The binder covers a long helical stretch near the C-terminus of its target, a polymerase beta nucleotidyltransferase domain-containing protein from Chloroflexota, along with a neighboring patch of loops, strands and helices. All structures and binding effects described here come from computation, not experiment.

Target sequence: MAAKLPVLPTSEQLQPIAQKFGVRLIVLFGSVARGRIHEESDIDVAVLTERPLTFNKRLKLWSALSPLFRADIDLAILNHANPLFGFRIANEGKVLFEGAPRVWENWKSYAVRYYWDTAKFREDLEKRLARSVERARYAISR

Starting design, an 85-residue minibinder: MKLTREQQIRYILLLIGLAQIALKQQDYELFEAAADALDATIDGEDPKEPVEKFAYLYEGGIGPKDNPEKEELYEQLMKLFKESQ

Binder helices 1 and 2 lie along the target helix from R122 to I140. The loop between them meets target P83 and L84, while helix 3 and the following loop reach target F29, R58 and F85.

In round 1, L13F+E59Y is predicted to be tolerated, with no clear gain. Position 13 in helix 1 loses a faint contact with target I140, and position 59 in helix 3 brushes target I77 instead of F55. Neither aromatic ring finds substantial packing, and the starting design remains the running best.

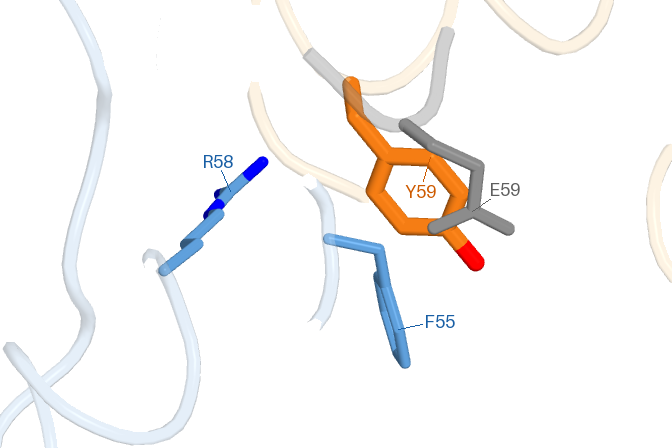
E59Y near target F55 and R58, with the old binder laid onto the new pose (old side chain gray, new orange, target residues blue). In every panel, a dashed line is a polar contact in that particular model; the discussion ignores those that don't recur across predictions.

Round 2 introduces D39V, and the modelled interface deteriorates. D39 in helix 2 forms salt bridges with target R128 and R135 and a hydrogen bond with S132. Valine can make none of these bonds and only grazes S132 and R135, which probably explains the loss.

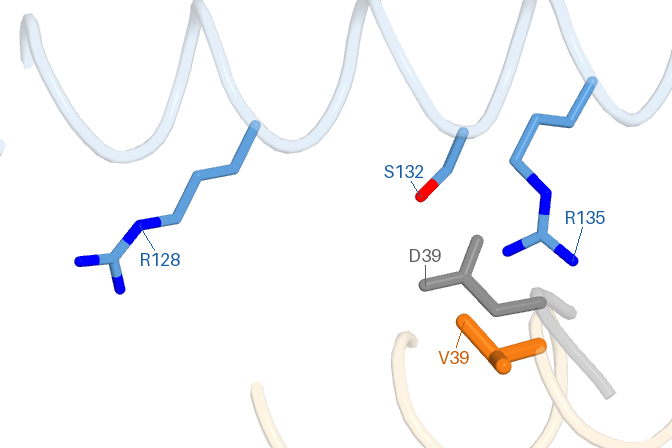
D39V with target R128, S132 and R135.

K24R+A35F, in round 3, is disfavored by the calculation. Position 24 in helix 1 gives up a marginal contact with target L84. F35 in helix 2 rests against target R128 and L129, but binder D36 loses its salt bridge to R128 and binder L38 leaves target S132. The ring may crowd its neighbors, although its effect is not isolated.

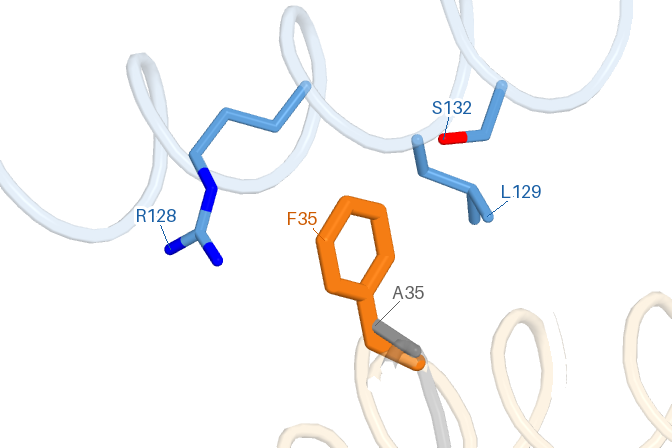
A35F with target R128, L129 and S132.

For Q26M in round 4, the predicted effect is neutral. In the loop after helix 1, methionine preserves glutamine's packing against target P83, L84, Y115 and R122 but drops its hydrogen bonds to R122 and the L84 backbone. Packing appears sufficient in this pose, and the mutation is not retained.

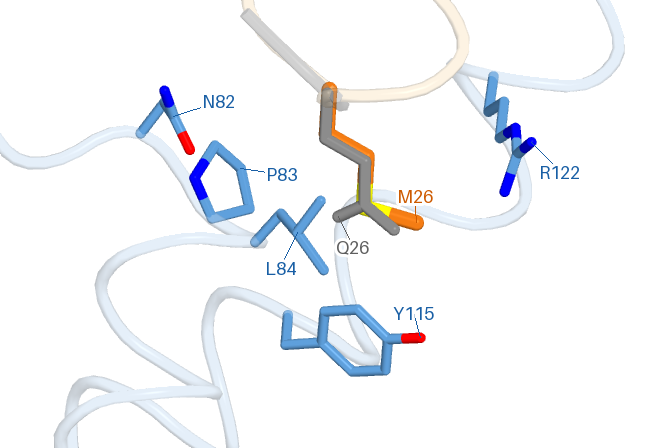
Q26M with target N82, P83, L84, Y115 and R122.

The round 5 variant, F31Y+A35Y, is predicted to bind more weakly. Both helix 2 tyrosines add hydrogen bonds, Y31 to the target L125 backbone and Y35 to target S132. However, binder D36 and L38 lose the same contacts as in round 3, again suggesting that a ring at 35 displaces useful interactions.

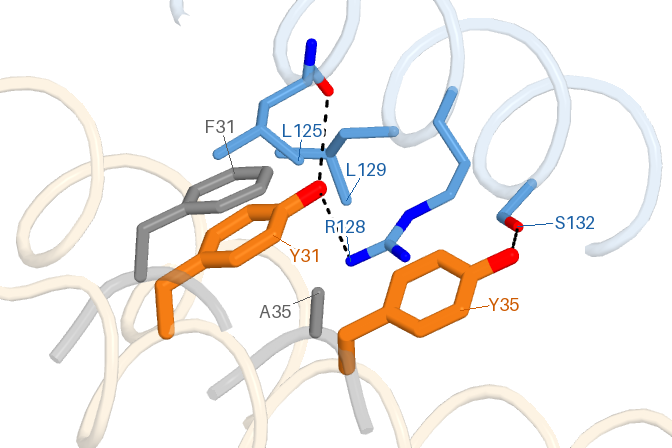
F31Y+A35Y with target L125, R128, L129 and S132.

With G60L in round 6, the modelled interface improves. The helix 3 glycine has a backbone hydrogen bond to target R58, whereas leucine only skims target H80, so local contacts do not explain the gain. Elsewhere, binder R5 gains packing with target I140, and binder Q25 pairs its backbone with that of target L84. Leucine may steady the helix better than flexible glycine. This variant becomes the running best.

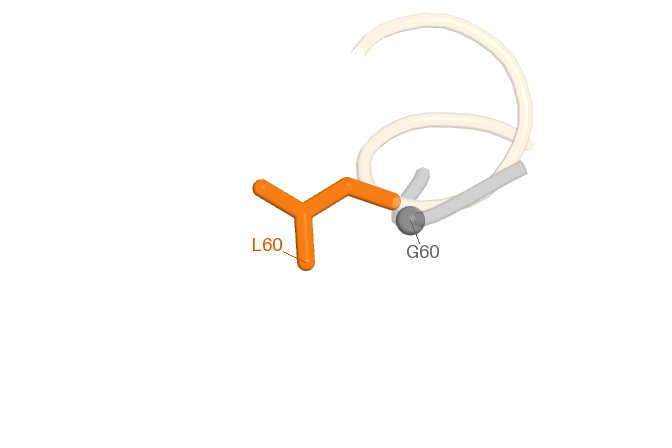
G60L, with the old binder laid onto the new pose and no target residue close enough to draw.

In round 7, Q26K+D66E is predicted to be severely damaging. In the running best, binder Q26 sits among target P83, Y115, T118, A119 and R122, hydrogen bonding to T118 and the Y115 backbone. Lysine merely brushes target L84. In the loop after helix 3, E66 loses the aspartate's contacts with target N82 and F85. Either loss could be responsible.

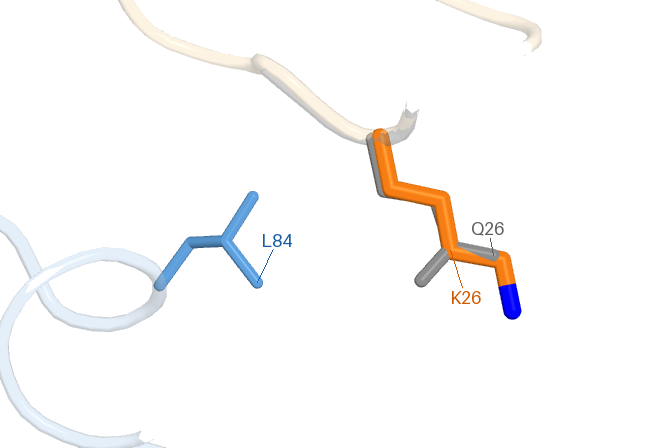
Q26K near target L84, with the old binder laid onto the new pose.

Round 8 brings P64Q+E72R, and the predicted effect is positive. Loop residue P64 lies against target L75 and A76, whereas glutamine hydrogen bonds to target N82 and contacts F85. Position 72 in helix 4 has no stable target contact before or after, making Q64 the likelier, though unproven, contributor. Both mutations are carried forward.

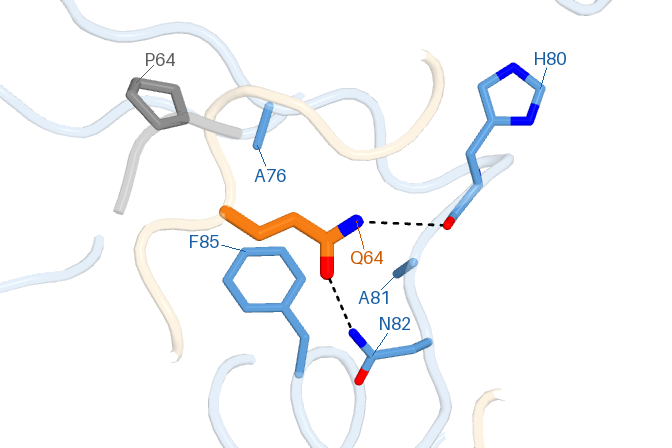
P64Q with target A76, H80, A81, N82 and F85, the old binder laid onto the new pose.

I9T+Q25N leaves predicted binding essentially unchanged in round 9. Both sites are in helix 1. Threonine packs against target I140, which isoleucine only grazes, and asparagine preserves glutamine's contacts with target N82 and L84, including a backbone hydrogen bond that needs no particular side chain. The pair is not kept.

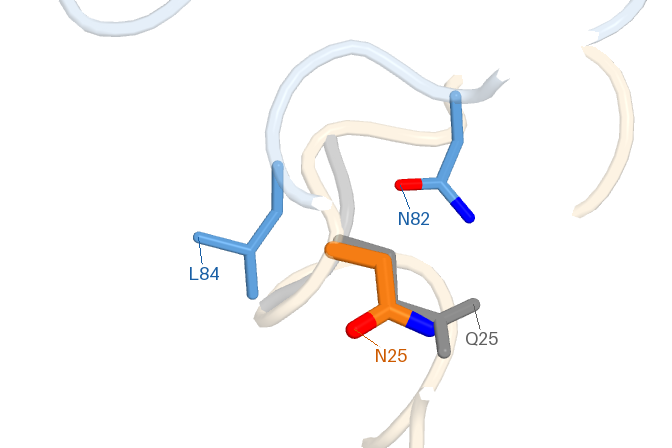
Q25N with target N82 and L84.

The calculation disfavors E32H+K65Y in round 10. H32 in helix 2 gains a hydrogen bond to target R128, while loop position 65 trades salt bridges with target D44 and D74 for packing and backbone hydrogen bonds at target L84 and F85. Binder Q25 also disengages. The new contacts apparently fail to offset these losses.

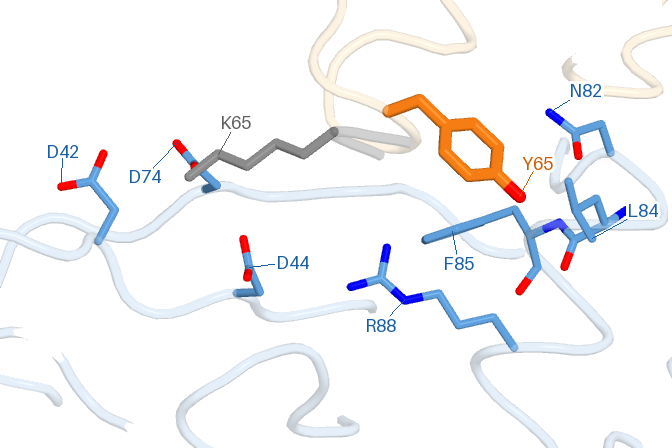
K65Y with target D42, D44, D74, N82, L84, F85 and R88.

In round 11, D36L+G63R makes the modelled interface deteriorate sharply. Leucine removes a helix 2 salt bridge to target R128. Loop residue G63 lies lightly against target F29, R58, L75 and A76, whereas arginine only grazes H80, perhaps because it cannot fit the same space. The costs of lost charge and added bulk cannot be separated.

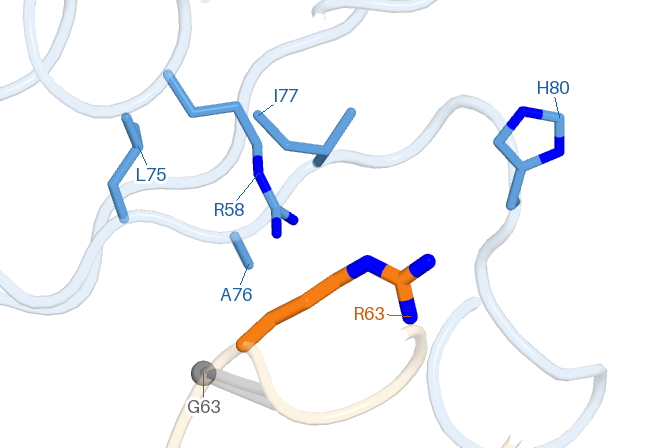
G63R with target R58, L75, A76, I77 and H80.

R5Q+F31V, in round 12, is predicted to bind far more weakly. R5 in helix 1 hydrogen bonds to the backbone of target A139 and I140, while glutamine makes no lasting contact. F31 spans target L125 and L129, while the smaller valine reaches only L125. The pose shifts, plausibly because two anchors weaken together.

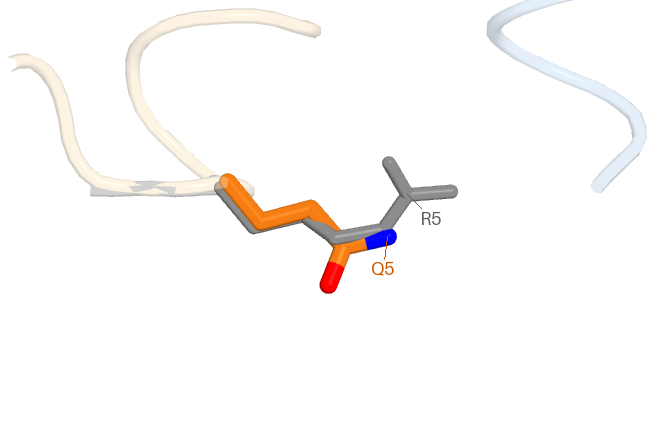
R5Q, with the old binder laid onto the new pose and no target residue close enough to draw.

Round 13 combines Q26M+Q64K, with a strongly negative predicted effect. Methionine keeps some packing but loses the hydrogen bonds to target Y115 and T118, and K64 abandons target N82 and F85. The earlier tolerance of Q26M points toward Q64K, but Q26 has different partners in round 4, so both may contribute.

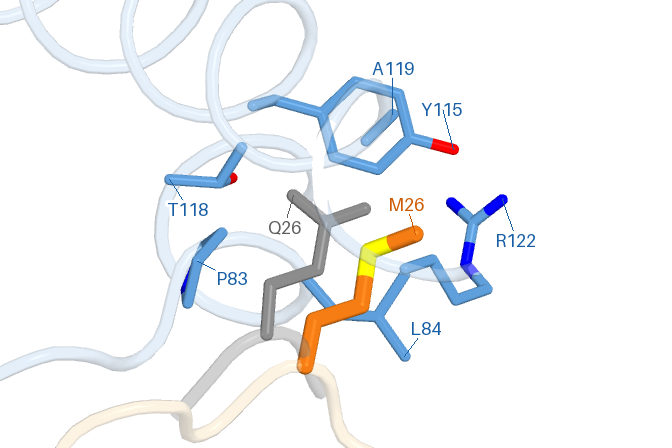
Q26M with target P83, L84, Y115, T118, A119 and R122.

L60K is strongly disfavored by the calculation in round 14. In the running best, L60 now nestles against target F55 and H80 and makes a backbone hydrogen bond to R58. Lysine holds none of these contacts. Its charge probably suits this aromatic patch poorly, especially beside an arginine.

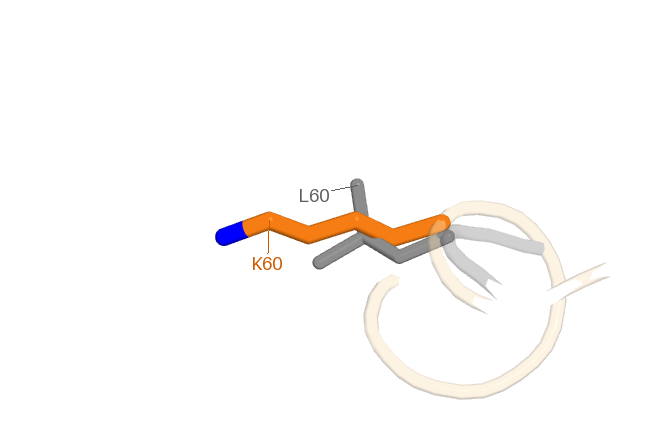
L60K, with the old binder laid onto the new pose and no target residue close enough to draw.

In round 15, K65Q+D66K is predicted to be advantageous. The two loop positions exchange roles: K66 takes over the salt bridges to target D44 and D74, while Q65 takes over the hydrogen bond to target N82 and adds packing against L84 and F85. Binder Q25 loses contacts, as in round 10, but here the loop reaches L84 and F85 while keeping its charge pairing, which may explain the difference. Both mutations join the running best.

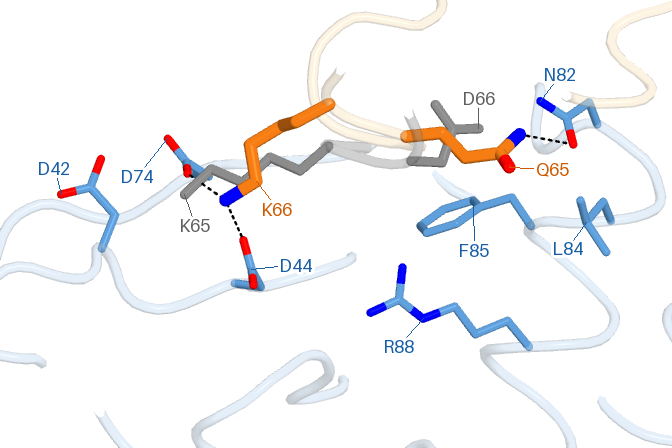
K65Q+D66K with target D42, D44, D74, N82, L84, F85 and R88.

For L60Q in round 16, the predicted effect is negative. Glutamine retains the backbone hydrogen bond to target R58 but not the packing against F55 and H80, and binder Y56 also leaves target F55. Together with the glycine and lysine results, this suggests a preference for a nonpolar side chain at 60. Leucine stays.

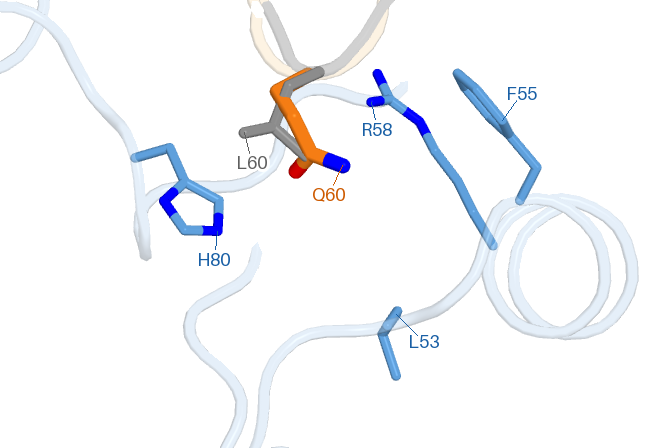
L60Q with target L53, F55, R58 and H80.

The best design overall is the round 15 variant, G60L+P64Q+K65Q+D66K+E72R. It is predicted to bind much more tightly than the starting design, and its interface is modelled with confidence.

Final sequence: MKLTREQQIRYILLLIGLAQIALKQQDYELFEAAADALDATIDGEDPKEPVEKFAYLYELGIGQQKNPEKERLYEQLMKLFKESQ

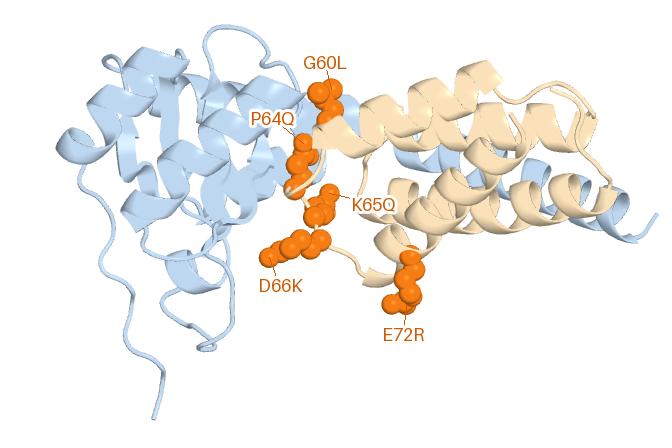
The whole final complex, with the target pale blue, the binder pale orange and side chains that differ from the start as orange spheres.

Along the target's long helix, the predictions favor a nonpolar binder face edged with acids. Binder I9, I12, L13, I16, L23 and F31 cover target L125, L129, V133 and I140, while binder D36, D39 and D43 pair with target R128 and R135. Of these acids, only D39 is tested alone. Binder R5 bonds to the target backbone at the helix's end, and position 35 seems best left small.

On the neighboring patch, the predictions favor leucine at binder position 60 against target F55 and H80, glutamines at 64 and 65 around target N82 and F85, and a lysine at 66 within reach of target D44 and D74. They disfavor valine at 39 and lysine or glutamine at 60. On the less direct evidence of paired mutations, they also argue against rings at 35, loss of the acid at 36, shorter side chains at 5 and 31, and positive charges at 26, 63 and 64.